# Side-chain preferences of a minibinder against a UspA domain

The target was a UspA domain-containing protein from Dialister, and the sequence used may represent one domain of it.

Target sequence: MIAREIHKILIPVDDSKMSDRAFDYGMDMAKLFDAEVHVIYVANGEGMSTPDFTVHFNEKNDDTSPLKEKGAAVLARLMKRVPEGVKVHQEILLGSPEVMIALTAEDDGADLIIMGSSGRNSFSSMFLGSVSYYTVHHVKCPVLLIK

Starting minibinder, 81 residues: MSKIKVNVVDISGPDAPPVSEENRALAERVARFLSRFLGLDDAEFFFRVEDGRLVSVAFADGDIALFFLGNPELFELLAEQ

This is the structural model for those sequences.
């Protein structure tokens, strides 16, 4: 028998109850295994009305402020719930959630992803949201989906 | 005392062998861990076996659901907790 240790947990979050529960369970898992956590909020670049780079390029990295403001608010409220002793790195990313979650998991060498699901409760007929479906099928590490 | 029910189904093709005693025992230990970890008083878990390996677990009760796509190594780690 060989136990693999959990050292790095990736927790994608958004502004939903499902991701809040995933975050809380992720904190408990990190405590249990003494793992560090990477919490990411992926702001959808499509909400920026496109790559109209001529307009947004002239501002100091703040031309995406509305997207980053929502992510910052979500992360700020969640960070208040981090238990003592859990090391958390938080980050706001711009792009497609499906792609950014998979890339971050690979770059981190994540041992586990804990994220919310938008699927049904039935295991045999479960409908996963597009982000969780993509994640399950494209990452190499285990995925825990919380609803 | 919690009431944990464990169902184990082999989802390999139509010629799948019966679920091994080893996989049933592993599933029961993982279910005990998950029940404690999630704070469940009673729960019914549904584990899937594919090609002789435990590959997933699910449960749901009205307000809480989980679906865990794992691998045997992770499940053994959880079972030791």
């Amino acid at each position: 028998m060989i136990a693999r240790e959990i050292h790095k947990i990736l927790i994608p979050v958004d502004d939903s109850k499902m991701s809040d529960r995933a975050f809380d369970y992720g904190m408990d898992m990190a405590k249990l295994f003494d793992a560090e956590v990477h919490v990411i909020y992926v702001a959808n670049g499509e909400g920026m009305s496109t790559p109209d780079f001529t307009v947004h390029f002239n501002e100091k990295n703040d031309d995406t402020s509305p997207l980053k403001e929502k992510g910052a608010a979500v992360l700020a409220r969640l960070m208040k719930r981090v238990p003592e002793g859990v090391k958390v790195h938080q980050e706001i990313l711009l792009g497609s959630p499906e792609v950014m979650i998979a890339l971050t998991a690979e770059d981190d060498g994540a041992d586990l992803i804990i994220m919310g699901s938008s699927g049904r409760n039935s295991f045999s007929s479960m409908f996963l949201g597009s982000v969780s479906y993509y994640t399950v099928h494209h990452v190499k590490c285990p995925v825990l989906l919380i609803k | 005392m919690s009431k944990i029910k464990v169902n184990v189904v082999d989802i390999s093709g139509p010629d799948a062998p019966p679920v091994s005693e080893e996989n049933r025992a592993l599933a029961e230990r993982v279910a005990r861990f998950l029940s404690r970890f999630l704070g469940l008083d009673d729960a019914e878990f549904f584990f899937r076996v594919e090609d002789g390996r435990l590959v997933s677990v699910a449960f749901a009760d009205g307000d809480i659901a989980l679906f865990f796509l794992g691998n045997p190594e992770l499940f053994e780690l959880l079972a030791e907790q």

The target site combined a largely hydrophobic helical face (Y25, D28, M29, L32, F33) with a nonpolar strand (V143 to I146) and neighbouring loops. All structures and effects on binding were computed, and none was measured. Each variant was compared with the baseline, the best design up to that point. Mutated positions always belong to the binder.

## The helical face and adjoining strand

The first variant combined F68→W and L77→M. Loop residue F68 had rested against target L112, V143 and L144, and L77, in helix 2, against target E5, I6 and F33. The predicted effect was to weaken binding greatly. No reliable bound arrangement emerged; tryptophan may have been too bulky, but neither mutation was isolated.

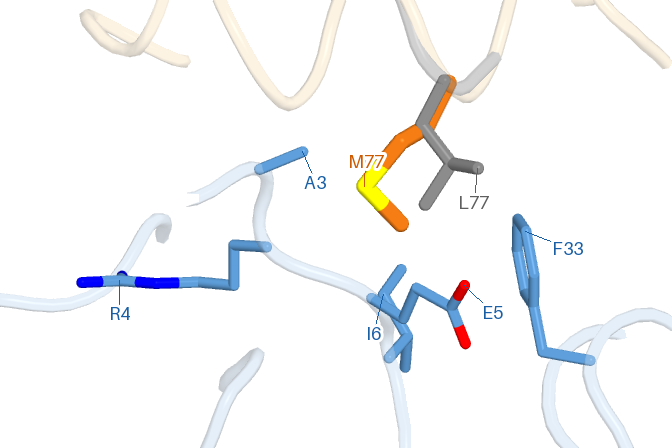
L77→M beside target E5, I6 and F33, with the old side chain gray, the new one orange and target residues blue. Each close-up shows one of several predicted models, with close polar atoms joined by dashes; the text goes by what most predictions agree on, which may be fewer bonds.

F37→L changed a helix 1 residue that lay across target Y25, D28 and M29. Much weaker binding was computed. The binder could not be placed with confidence, suggesting that the smaller leucine could not replace the ring's broad contact with the target helix.

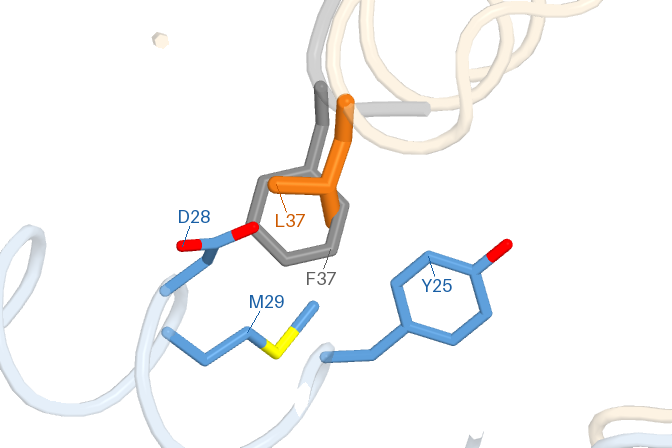
F37→L beside target Y25, D28 and M29.

R48→M altered a strand 2 residue without steady target contact, and L66→Y a strand 4 residue touching target L144. For this variant, predicted binding strength shrank sharply. Its position was uncertain, so crowding by the larger, more polar tyrosine remained only a possibility.

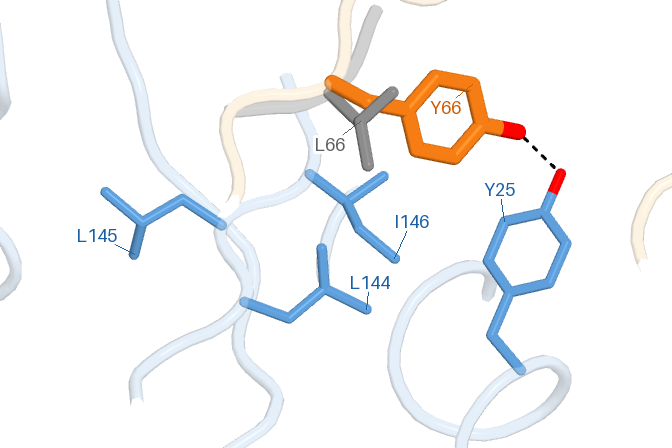
L66→Y beside target Y25, L144, L145 and I146.

A60→N, L74→K and L77→V came together. Loop residue A60 had no regular partner, whereas in helix 2, L74 met target I6 and P142, and L77 met target E5, I6 and F33. Their modelled effect was to weaken binding severely. No dependable complex resulted; a charge among nonpolar residues and a shortened side chain were both plausible costs.

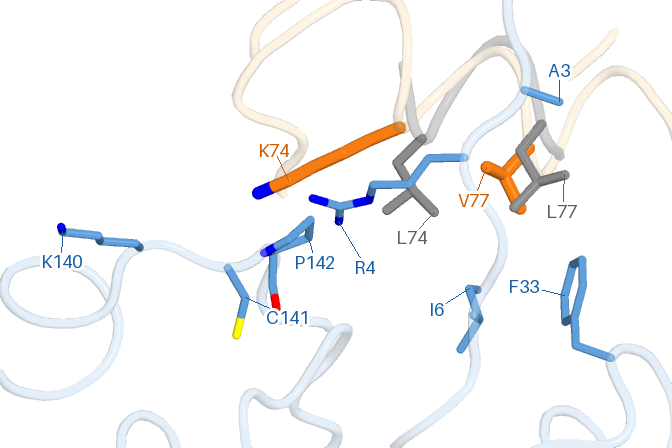
L77→V and L74→K near target I6, F33 and P142, with the variant overlaid on the earlier design's pose.

F37→E and F68→R replaced the rings lying on target Y25, D28 and M29 and on target L112, V143 and L144, respectively. The calculation gave far weaker binding. It left the geometry unresolved, although charged side chains would probably suit these mostly nonpolar patches poorly, and target D28 might repel glutamate.

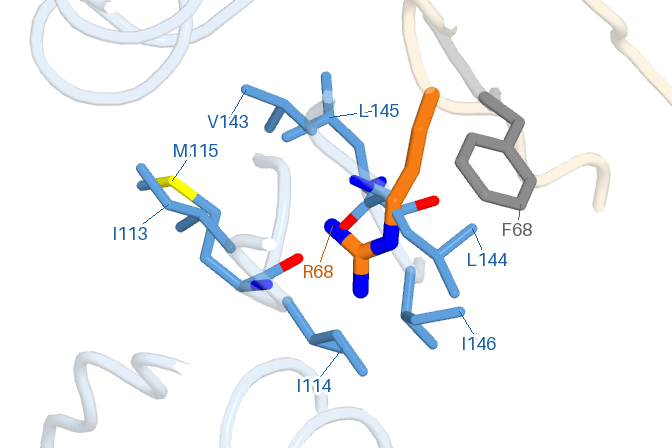
F68→R near target V143, L144 and L145, with the variant overlaid on the earlier design's pose.

Another variant carried R48→D, L66→W and L74→W. R48 had lacked a steady partner, L66 had touched target L144, and L74 target I6 and P142. Predicted binding strength fell. Two tryptophans may have been hard to accommodate, but no trustworthy arrangement was available to show this.

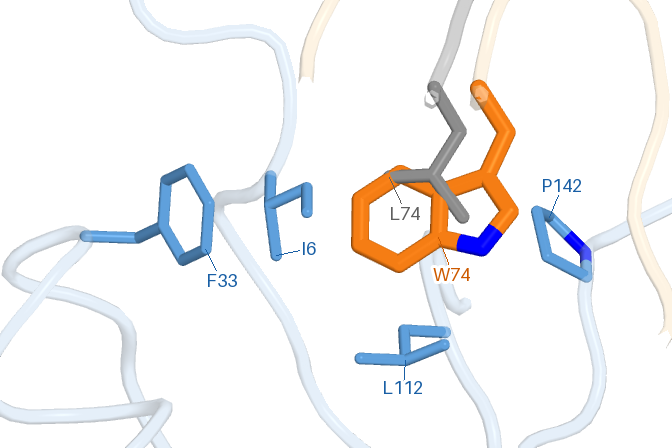
L74→W beside target I6, F33, L112 and P142.

L38→F was combined with A58→S in strand 3 and G62→E in a loop. Of the original residues, only L38, in helix 1, had consistently touched the target, at Y25. The expected effect was to weaken binding greatly. With the binder's placement in doubt, contacts offered no explanation.

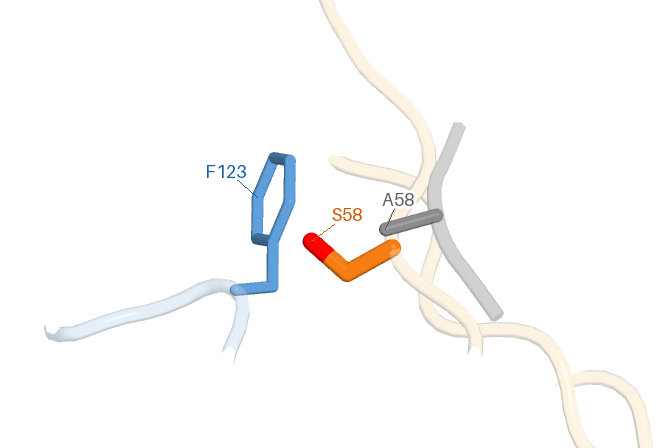
A58→S near target F123, with the variant overlaid on the earlier design's pose.

L38→F was then made alone, at the same contact with target Y25. Much tighter binding was computed, and this variant became the baseline. F38 kept target Y25 and also reached I146, probably because the larger ring bridged the target's helix and strand. The preceding loss therefore pointed to A58→S, G62→E or both.

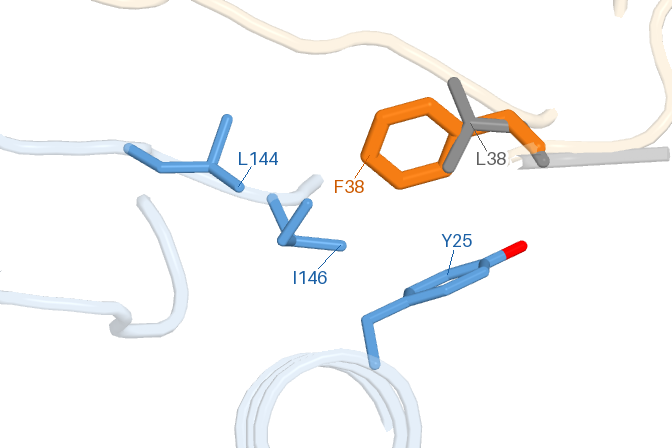
L38→F beside target Y25, L144 and I146.

## The loop after strand 4 and the flanking helices

F59→D, F68→L and L69→I were introduced together. F59, in strand 3, had no stable contact, while F68 lay on target L112, V143 and L144. Loop residue L69 touched target V136 and shared a backbone hydrogen bond with target V143. Predicted binding strength grew, and all three mutations were carried forward. D59 still had no partner, I69 preserved both interactions, and L68 retained only target L144, so the contacts did not explain the gain.

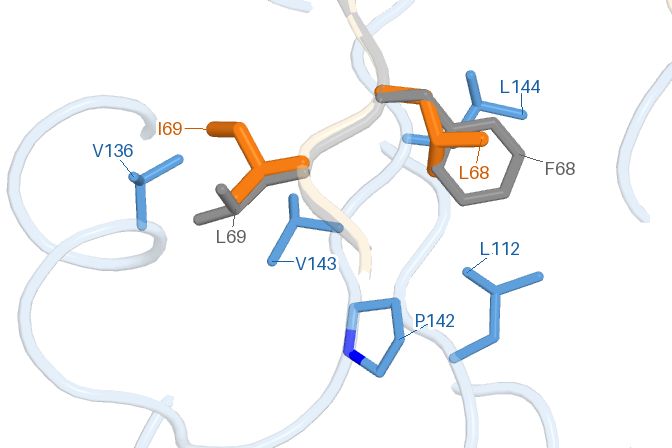
L69→I and F68→L beside target L112, V136, V143 and L144.

F37→W enlarged the ring resting on target Y25, D28 and M29. Its predicted effect was to weaken binding greatly. W37 reached target L32 but left Y25, while binder F38 lost target L144 and binder L77 lost target E5. Taken with the leucine result, this suggested a site closely matched to phenylalanine, where extra bulk disturbed other contacts.

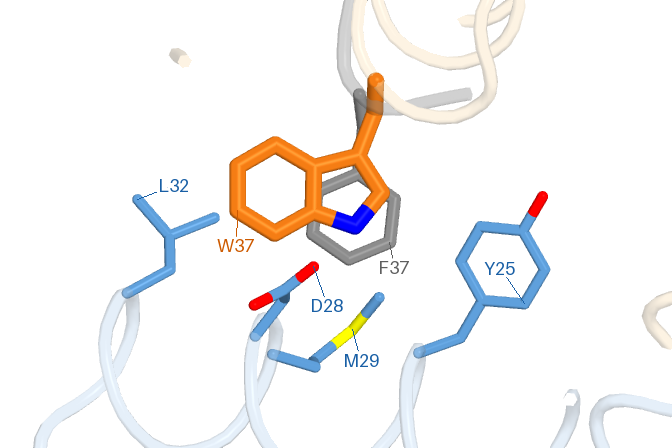
F37→W beside target Y25, D28, M29 and L32.

I69→N was paired with Q81→Y. I69 had touched target V136 and bonded through its backbone to V143, and the C-terminal Q81 had leaned on target F33. Tighter binding was computed, and both mutations entered the baseline. N69 hydrogen-bonded to the backbone of target V136, V139 and C141, while Y81 covered target L32 and F33. Binder F37 also gained target L32, and binder N71 bonded to the backbone of target K140. The amide probably satisfied exposed backbone groups while the ring extended nonpolar packing, but their contributions could not be separated.

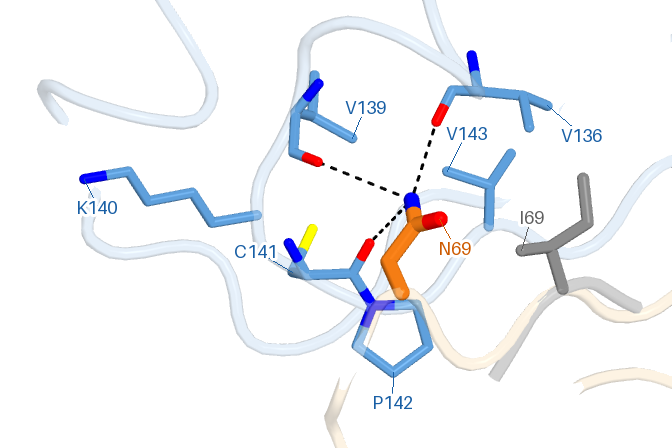
I69→N near target V136, V139 and C141, with the old binder overlaid on the new pose.

L74→F altered the helix 2 contact with target I6 and P142. Predicted binding strength persisted at about the same level, and the baseline was kept. F74 additionally reached target F33 and L112, and binder F33 and A58 gained target M29 and S122, respectively. Binder F37 lost target L32, however, which may have offset these additions.

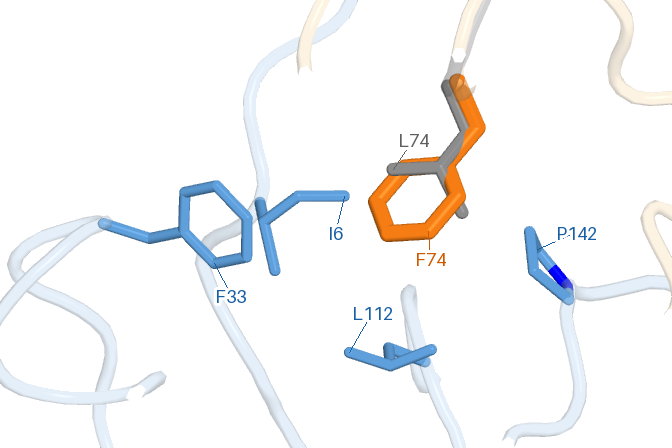
L74→F beside target I6, F33, L112 and P142.

F38→Y, F67→Y and L74→Y introduced tyrosines across the interface. In the baseline, F38 touched target Y25, L144 and I146, and L74 touched target I6 and P142. F67, in strand 4, lay against target M126, V136 and L145, with a backbone bond to V143. The modelled effect was to weaken binding. Y38 retained only target Y25, whereas Y67 kept its partners and Y74 added target L112. Lost packing at position 38, or hydroxyl groups in nonpolar surroundings, may have been responsible.

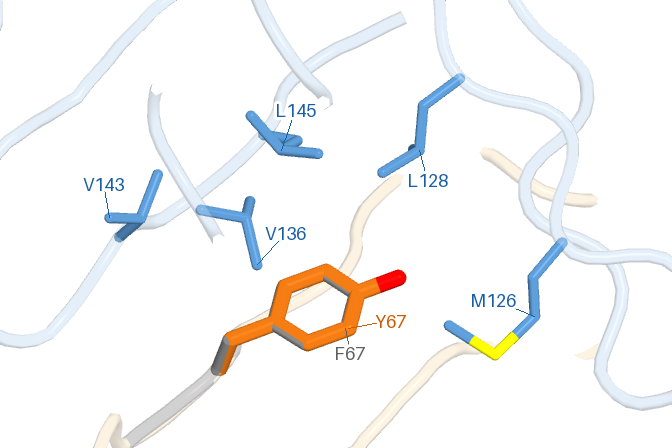
F67→Y beside target M126, V136, V143 and L145.

## The rim and its neighbours

F46→D, A58→V and Y81→K formed the next variant. F46, in strand 2, had rested on target F123, A58 had grazed target N121 and M126, and Y81 had covered target L32 and F33. Essentially unaltered binding was computed, and the baseline stood. D46 and V58 made no steady contact, and K81 kept only target L32, suggesting that the lost aromatic contacts mattered little.

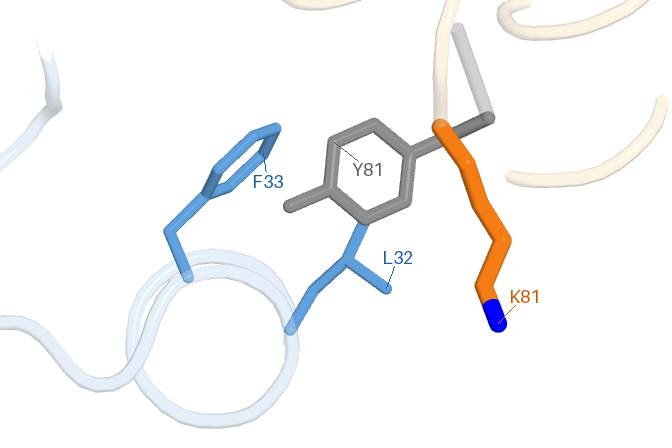
Y81→K beside target L32 and F33.

F38→Y was also combined with L68→F and E73→I. F38 had contacted target Y25, L144 and I146, L68 had only brushed target C141 and P142, and E73, in helix 2, had met target R4. Predicted binding strength shrank greatly. Y38 lost target L144, F68 remained marginal, and I73 added target A3. Elsewhere, binder I64 and L74 gained packing, but binder F37 lost target L32 and binder N71 lost its bond to target K140. The hydroxyl at position 38 was again a suspect, as was removing the negative charge beside target R4, though neither was tested alone.

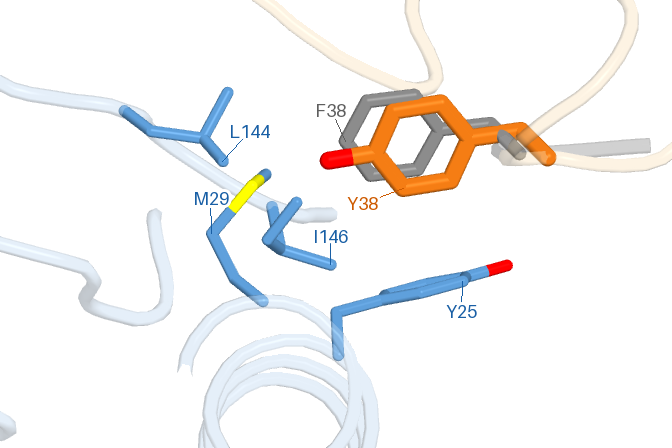
F38→Y beside target Y25, M29, L144 and I146.

I64→L changed a strand 4 residue that skimmed target N121, L144, L145 and I146. Its predicted effect was to leave binding much as it was, and it was not retained. Leucine made the same faint contacts, so side-chain branching seemed unimportant here.

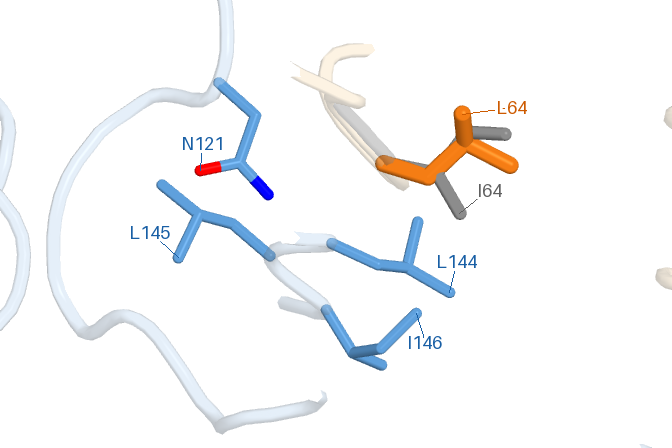
I64→L beside target N121, L144, L145 and I146.

F46→N, D63→A and E73→Q were made together. F46 had touched target F123, loop residue D63 had shared a backbone hydrogen bond with target K147, and E73 had met target R4. Binding was computed to be about the same, leaving the baseline in place. A63 kept the bond, which required no side chain, and Q73 stayed on target R4, suggesting that neither charge was essential. N46 scarcely reached target F123, but binder S56, A58 and F67 now contacted it, perhaps in compensation.

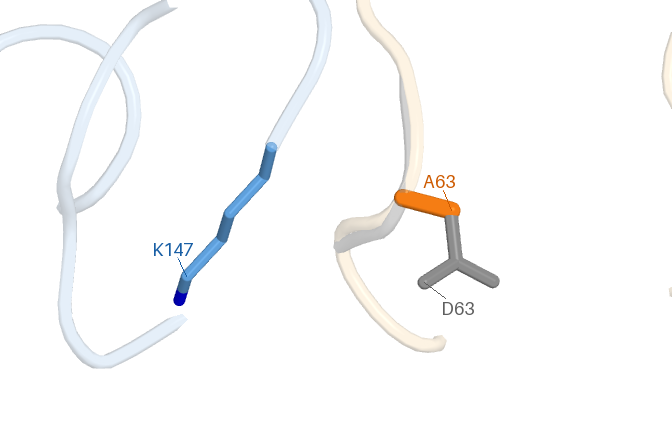
D63→A beside target K147.

## The interface as a whole

The best design carried L38→F, F59→D, F68→L, L69→N (by way of isoleucine) and Q81→Y. It was predicted to bind far better than the starting design, with a confidently modelled interface.

Final sequence: MSKIKVNVVDISGPDAPPVSEENRALAERVARFLSRFFGLDDAEFFFRVEDGRLVSVADADGDIALFLNGNPELFELLAEY

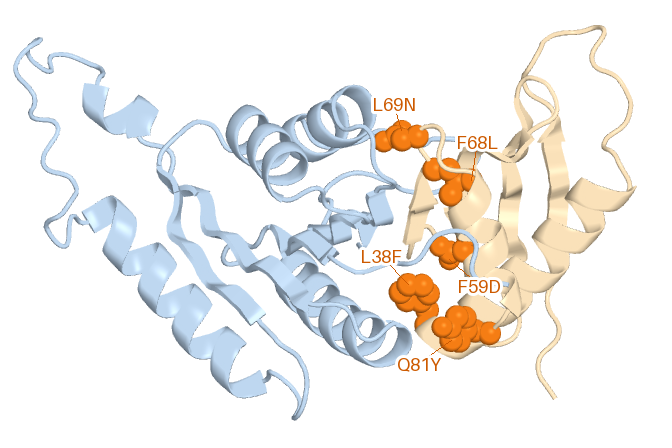
The final complex, with the target pale blue, the binder pale orange and side chains that differ from the start as orange spheres.

The predictions favored phenylalanine at binder positions 37 and 38, the first lying across the target helix and the second linking target Y25 to L144 and I146. These were the clearest preferences, each supported by single mutations. The favored interface also paired strand 4 with the target backbone, flanked by nonpolar binder L66 and F67, and placed binder L74, L77 and L78 on the patch around target I6 and F33. Leucine at 68, a hydrogen-bonding asparagine at 69 and tyrosine at 81 were favored only as parts of combinations. Binder positions 46, 63, 64, 73 and 81 tolerated some change, and position 74 accepted phenylalanine.

The predictions argued against leucine or tryptophan at binder position 37. Less certainly, because the mutations came in groups, they disfavored tyrosine at 38, large aromatics at 66 and 68, charges at 37, 68 and 74, and the pairing of A58→S with G62→E.